# A minibinder against a JmjC domain

The surface covered by the binder was a stretch of exposed β-strand, flanked by loops bearing aromatic side chains, on a JmjC domain-containing protein from Neoptera. The binder, a 73-residue miniprotein, laid its third strand alongside the target's, with its first helix next to one of the loops.

Target sequence: MSNWTATEVFSFSFFKSLYDGEDANCQFFPYKTEFKSLQDVFDMSASRSLLEKGTKPWYVGWSNCDEEIGSVLRKHYQRPYFLPVTAESEKTDWIFMGSYGYGAPMHVDDVEHPSWQAQIKGEKLWTLEPPRECHYACSALEVVVHPGEIIVLDTNRWYHQTTIVSEDMSITIGAEYD

Starting binder: MEIRLLSEYVLEVTIRGSSPERLSRILEEIVEIAEEHGGSMVAIIDRPDGSITIIMVFQDPDDLREFIRRLRR

This is the structural model for those sequences.
């Protein structure tokens, strides 16, 4: 991540600007929030978007399939160097953003490929539960991912839960790869 | 190379390299050796300090021990 400007550029206001009035995301995951859409998220009060004391916490995810928006995002991050030379990152960008104590509940994904997720801001705890193949012997694993780190896992095989453990807002970007 | 046992079935291997190309090659070798010994990759953590940590699981503790012996050769 040493050459990524995402660590400086990605923020709530950056994404809000980028999606200004656009209904351009593919999927939206509100998790425990009251939001109905990504635009609804961007319409939240400024104080809530800054995680000011007394405001309601939140955590959301969305995917980007828009070519124009995707090209803007990819000016600020790159394909991870450790992916196999022949592997291609999927063209769908996945963004997750939110506050302390919130995250994605325990699940497996319903996709064909493993994924990577880069921690841009904040810190995210990943709780991984073993697949059926080792249910006798394996215990749950916990990994905290810090800004500048990239986690790769097969989200279709390992149950995984995420929890924001930093007071700072967490922002991650990622993709599937083959 | 650092090896840390999390259990009889799970270990972490941390590697460092002078270049991205070298790190990627070492990573591929470790994964290949693990597969030869019945291991499966759980997760990879790439770090800004130039290290990669690989978390791997083995269903058989003997296979995990053989994997460690192989890595130390």
């Amino acid at each position: 991540m040493s050459n990524w400007t995402a660590t400086e550029v990605f923020s709530f206001s950056f994404f809000k600007s980028l999606y200004d009035g656009e209904d351009a995301n593919c999927q939206f995951f509100p998790y425990k929030t009251e939001f109905k859409s990504l635009q609804d998220v961007f319409d939240m009060s400024a104080s809530r978007s800054l995680l000011e004391k007394g405001t309601k916490p939140w955590y959301v995810g969305w995917s980007n399939c828009d070519e124009e928006i995707g090209s803007v995002l990819r000016k600020h991050y790159q394909r991870p160097y450790f992916l196999p030379v022949t592997a291609e990152s999927e063209k769908t960008d996945w963004i997750f953003m939110g506050s302390y104590g919130y995250g994605a509940p325990m699940h497996v994904d319903d996709v064909e490929h493993p994924s990577w997720q880069a921690q841009i801001k904040g810190e995210k705890l990943w709780t991984l539960e073993p697949p059926r193949e080792c249910h006798y012997a394996c215990s749950a694993l916990e990994v905290v991912v810090h800004p500048g780190e990239i986690i790769v896992l097969d989200t279709n095989r390992w149950y995984h839960q995420t929890t924001i453990v930093s007071e700072d807002m967490s922002i991650t970007i990622g993709a599937e790869y083959d | 190379m650092e090896i840390r046992l999390l259990s009889e079935y799970v270990l972490e291997v941390t590697i460092r390299g002078s270049s991205p190309e070298r790190l990627s090659r070492i990573l591929e070798e470790i994964v290949e050796i693990a597969e030869e010994h019945g291991g499966s990759m759980v997760a990879i953590i790439d770090r800004p300090d130039g290290s990669i940590t690989i978390i791997m699981v083995f269903q058989d503790p003997d296979d995990l021990r053989e994997f460690i012996r192989r890595l130390r050769r």

All structures were predicted, and every effect on binding was a computational judgment of the modelled interface, not a measurement. Each variant was made from the template, the best design up to that point, and compared with it. Mutations were always in the binder.

## The paired strands and their flanks

The first variant carried L23→R and R47→V; binding to the target dropped sharply, according to the model. On the first helix, L23 had rested against target Y81, to which the arginine now hydrogen-bonded. In the loop after the third strand, valine still touched target E149 but could not form R47's salt bridge. Either change could have been responsible.

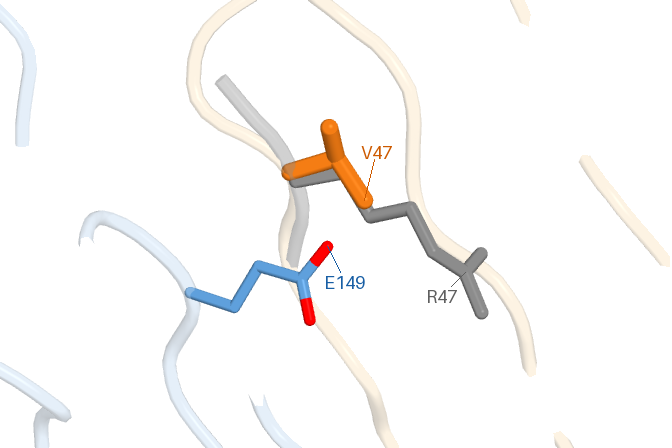
R47→V beside target E149, with the old side chain in gray, the new one in orange and target residues in blue. Here and below, any dashes link polar atoms that lie close in one sampled model; the text goes by what most predictions agree on, which may be fewer bonds.

Y9→H with R47→Y was expected to leave binding about unchanged. Histidine extended the loop's contact from target A137 to C134 and C138, while tyrosine lay against target E149 without a salt bridge. That charge pair therefore seemed dispensable, at least in this combination.

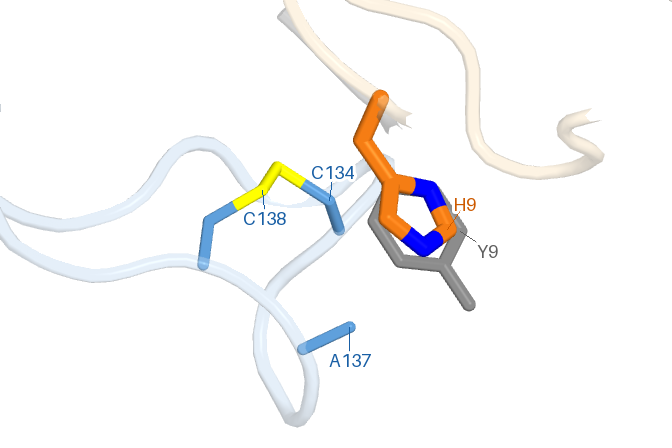
Y9→H with target C134, A137 and C138.

The predicted affinity conferred by V10→M and S24→M roughly equalled the template's. M10, on the second strand, reached beyond target L141 to C138 and S139, and M24 packed against target Y81 and F82, which serine had only grazed. Binder I45 lost touch with target I151, perhaps offsetting these gains.

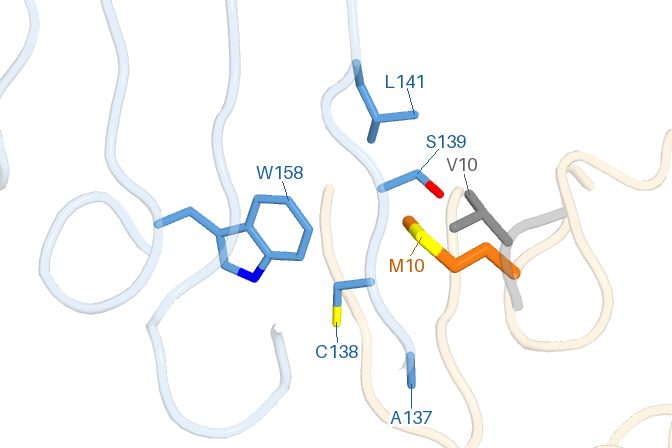
V10→M with target C138, S139 and L141.

With I45→V and D46→N, both on the third strand, modelled binding fell steeply. The shorter valine no longer reached target V143. Asparagine preserved the backbone hydrogen bond to target I150 but lost both the hydrogen bond and the packing that aspartate had made with target Y81. A carboxylate is a good acceptor for a tyrosine hydroxyl, so both losses were plausible causes.

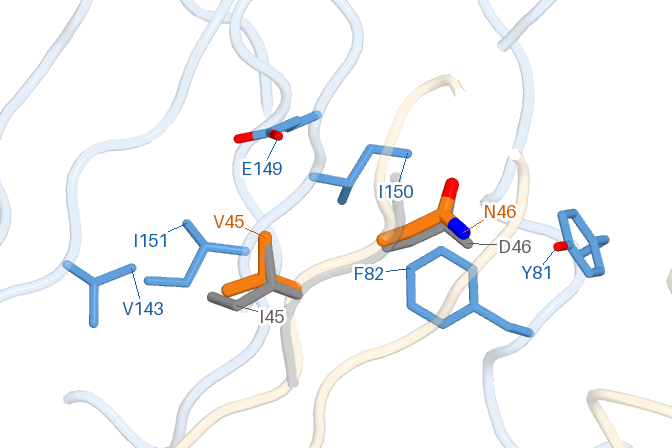
I45→V and D46→N with target Y81, F82, V143, I150 and I151.

P20→R together with P48→G was predicted to strengthen binding, and this variant became the template. R20 retained proline's contact with target Y81 and added a hydrogen bond to target S2. Glycine largely gave up the loop's packing on target G148 and E149, while binder L27 and I44 gained contact with target F82. Removing two rigid prolines may have let the binder settle differently.

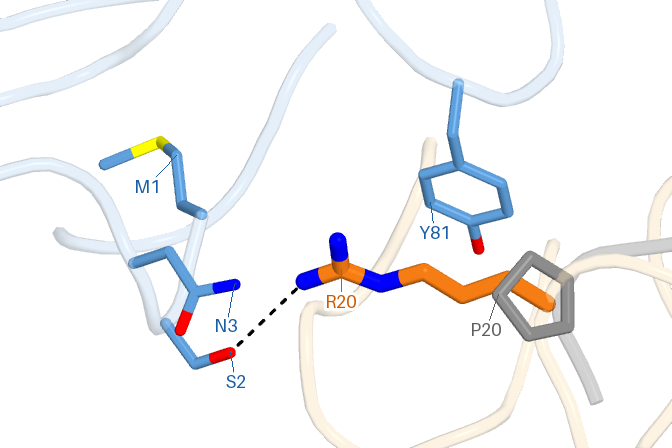
P20→R with target S2 and Y81.

The computed affinity conferred by Y9→L, L23→W and I45→M trailed the new template's. L9 still met target A137, M45 still met target V143 and I151, and tryptophan covered target F82 as well as Y81. Contacts were retained or added, so they did not explain the decline.

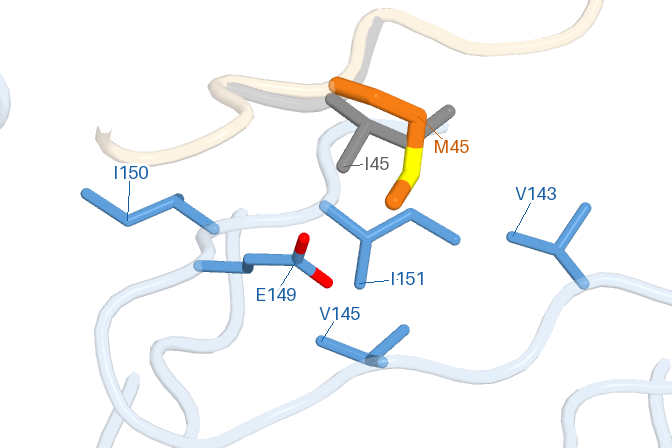
I45→M with target V143 and I151.

The next variant combined S24→V, A43→I and I44→M; binding rose in the model, and it replaced the template. V24 traded serine's hydrogen bond to the backbone of target Y81 for packing on the Y81 and F82 pair. I43 lay against target L128 and I151, where alanine had made only glancing contact. M44 kept its backbone bond to target V152 and its contact with F82, and now packed on V152 too. Fuller burial of nonpolar surface probably helped, though no one mutation could be credited.

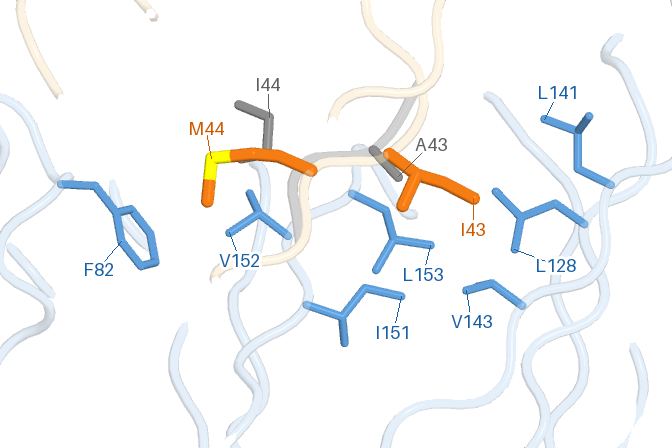
A43→I and I44→M with target F82, L128, I151 and V152.

R20→S, R47→K and Q59→D were expected to make little difference to binding. Serine touched target Y81 as arginine had, lysine maintained the salt bridge to target E149, and aspartate lost only a faint contact with target E133. The long side chain at position 20 was apparently not required.

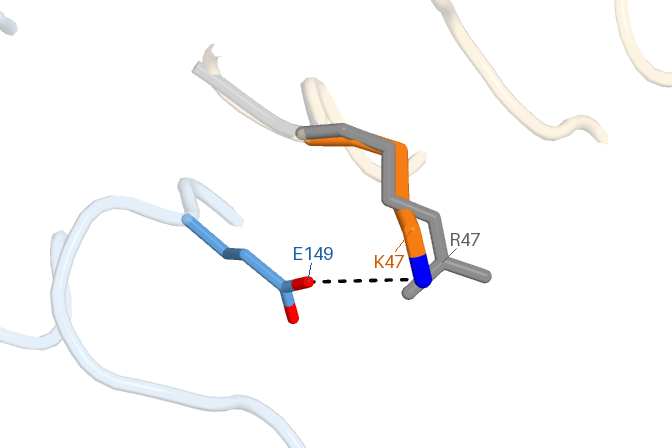
R47→K beside target E149.

## The strand face around target V143 and I151

The predicted affinity conferred by I45→F and Q59→L fell far below the template's. Phenylalanine kept isoleucine's contacts with target V143 and I151 but not E149, and L59 picked up target C134. A flat, rigid ring may have fitted poorly where a branched chain had sat, although the contacts changed little for so large an effect.

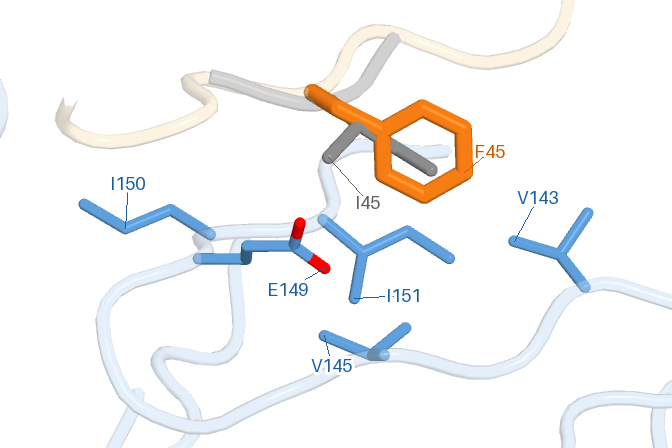
I45→F with target V143, E149 and I151.

Another variant carried R20→K and I43→K; modelled binding dropped heavily. K20 remained on target Y81, but K43 left target L128 and I151 for V143, a salt bridge with E149 and a hydrogen bond to the V144 backbone. The binder shifted, and M44 lost its backbone bond to target V152. The charge seemed to have found partners at the expense of strand pairing.

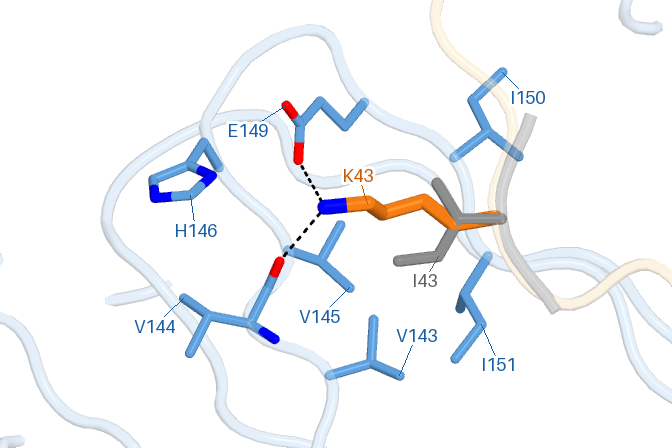
I43→K with target V143, V144, E149 and I151, the old binder overlaid on the new pose.

L23→A with I45→M was predicted to weaken binding. Alanine lost leucine's marginal contact with target Y81, while methionine kept all of isoleucine's partners and added target V145. The contacts offered no clear cause; methionine's flexibility, or poorer packing of the binder's own helix, may have contributed.

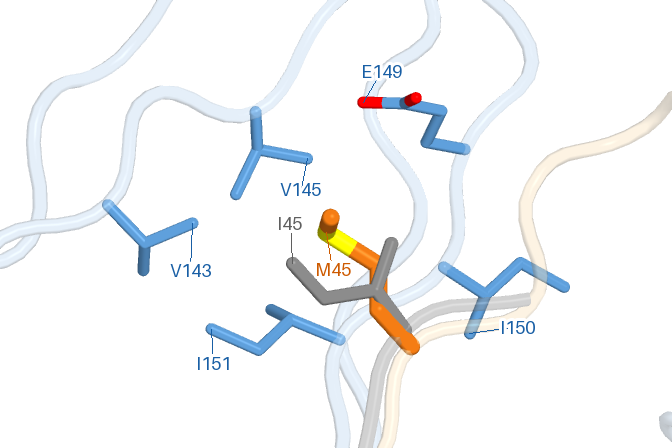
I45→M with target V143, V145, E149 and I151.

The computed affinity conferred by Y9→F and I45→R was far lower than the template's. F9 loosened the contact with target A137. R45 stayed on target V143 and E149 and hydrogen-bonded to the V144 backbone, but abandoned I151. A polar bond was probably poor compensation for that hydrophobic packing.

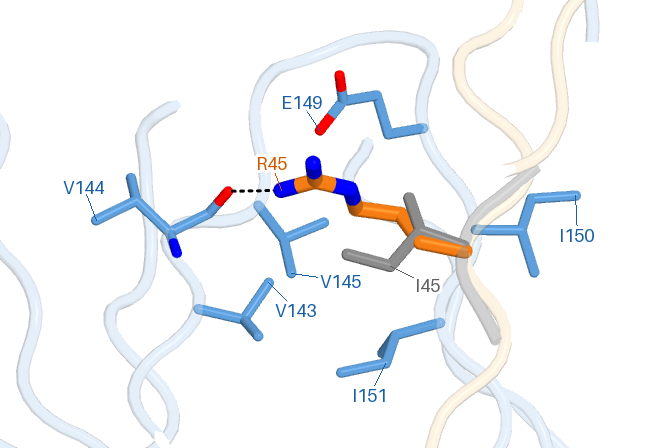
I45→R with target V143, V144, E149 and I151.

## The aromatic loop and neighboring strands

With Y9→F, L23→Q and I52→L, binding declined steeply in the model. F9 kept its hold on target A137, and L52, on the fourth strand, only brushed the aromatic loop, much like isoleucine. Glutamine hydrogen-bonded to target Y81, while binder D46 lost its bond and packing there and V24 lost target F82. The new polar group may have displaced a better partner for the tyrosine.

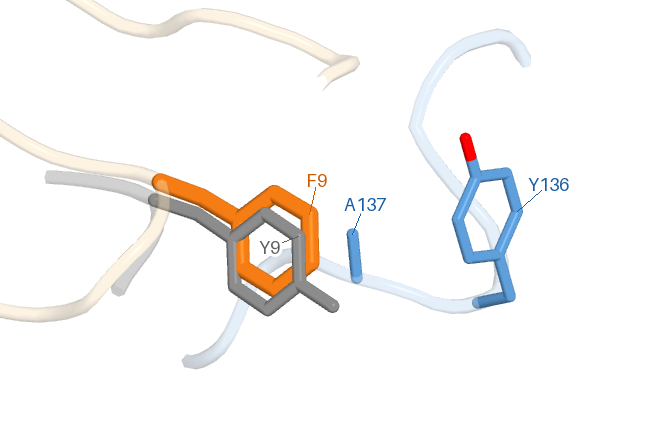
Y9→F with target Y136 and A137.

R20→K, I43→N and I52→T were expected to weaken binding greatly. All three kept their predecessors' contacts, so these alone gave no explanation. Asparagine did, however, put an amide against target L128 and I151, which cannot repay the loss of its hydrogen bonds to water. This made it a likely culprit, although R20→K had accompanied both polar replacements of I43.

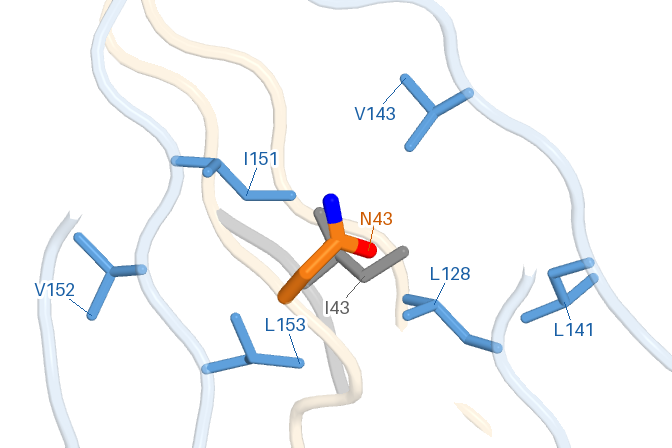
I43→N with target L128 and I151.

The predicted affinity conferred by Y9→V, L23→Y and I45→K lagged far behind the template's. V9 moved from target A137 to Y136, and Y23 packed on target Y81 as binder V24 lost that contact. K45 left target I151, bonded to the V144 backbone and formed a salt bridge with E149, while binder R47 lost its own. The charge pair had merely been relocated, with hydrophobic packing sacrificed.

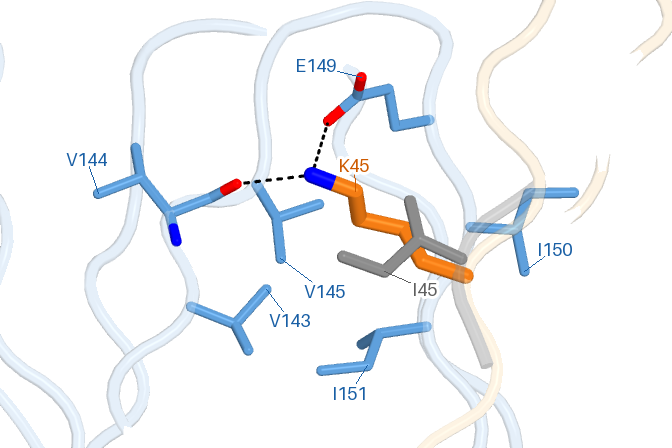
I45→K with target V143, V144, E149 and I151.

The variant bearing M44→I, I45→V and I52→L showed a large drop in modelled binding. I44 kept its backbone bond to target V152 but no longer packed on it, and V45 scarcely reached target V143 and I151. L52 gained target F82, while binder D46 lost its hydrogen bond to target Y81. Even these conservative exchanges appeared to loosen the center of the interface.

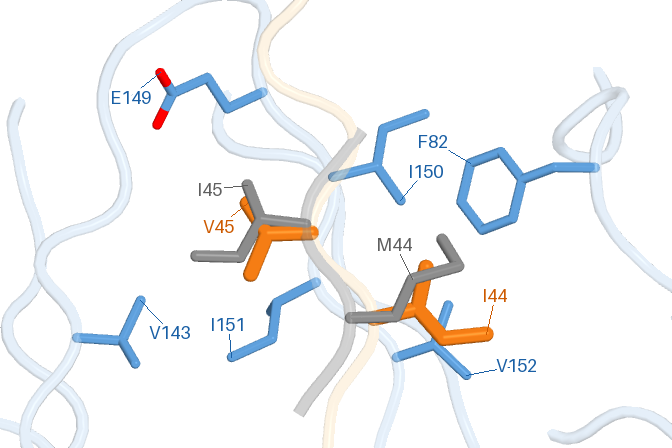
M44→I and I45→V with target F82, V143, I151 and V152.

## The surface around target A137, L141 and W158

Y9→S with I55→T was predicted to leave binding much as it was. Serine retained little of tyrosine's contact with target A137, and threonine, branched like isoleucine, still sat on target L141. This edge of the interface seemed to tolerate smaller, polar residues.

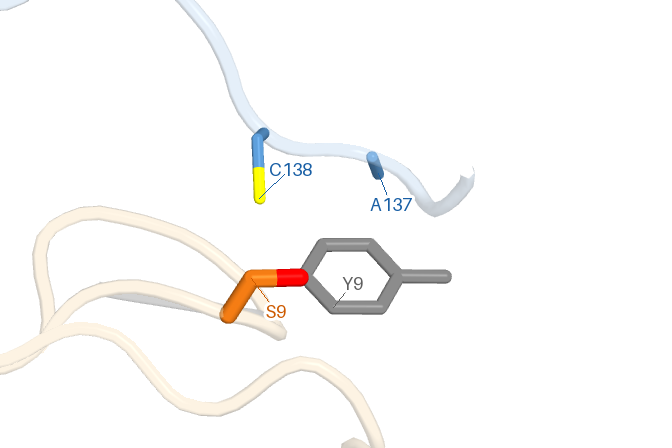
Y9→S with target A137 and C138.

The computed affinity conferred by R20→Q, I43→L and V57→W about matched the template's. Glutamine stayed on target Y81, and leucine kept target L128 but lost I151. Tryptophan spread from target W158 to P131, C134 and R157. Either these changes were all minor or the added surface balanced the loss.

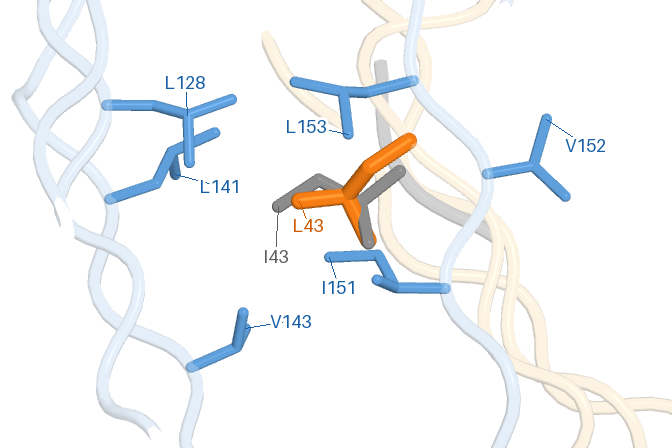
I43→L with target L128 and I151.

## What the target wanted from a binder

The best design was the seventh variant, which carried P20→R, S24→V, A43→I, I44→M and P48→G. Its interface was modelled with confidence, and its predicted binding was far better than the starting design's.

Final binder: MEIRLLSEYVLEVTIRGSSRERLVRILEEIVEIAEEHGGSMVIMIDRGDGSITIIMVFQDPDDLREFIRRLRR

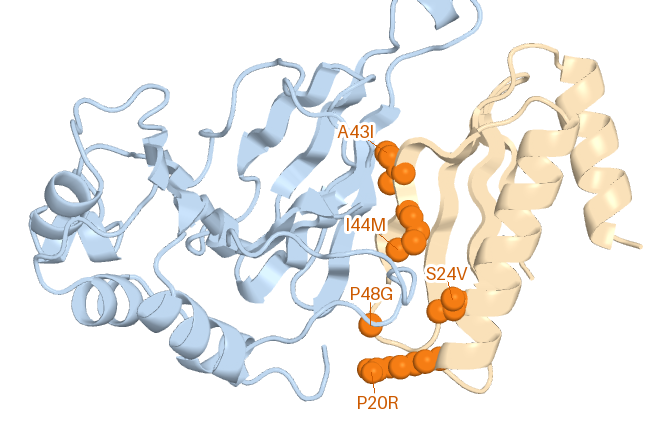
The final complex, with the target in pale blue, the binder in pale orange and side chains that differ from the start as orange spheres.

The predictions favored an interface built on binder positions 43 to 46, with backbone bonds from 44 to target V152 and from 46 to target I150. They favored isoleucine or leucine at 43, against target L128, and isoleucine at 45, across target V143 and I151. Every variant that replaced I45 fared worse, although each carried other mutations too. At the aromatic loop, the preferred arrangement had V24 and M44 covering target F82, D46 hydrogen-bonded to target Y81, and leucine at 23, which was likewise never replaced without a predicted loss.

The periphery was more forgiving: positions 9, 10, 20, 47, 55 and 57 each accepted substitutions with little net change. The features to avoid, on these predictions, were charged or polar residues at 43 and 45, smaller or aromatic residues at 45, and changes that parted D46 from target Y81. New hydrogen bonds and salt bridges did not rescue variants that disturbed this central packing.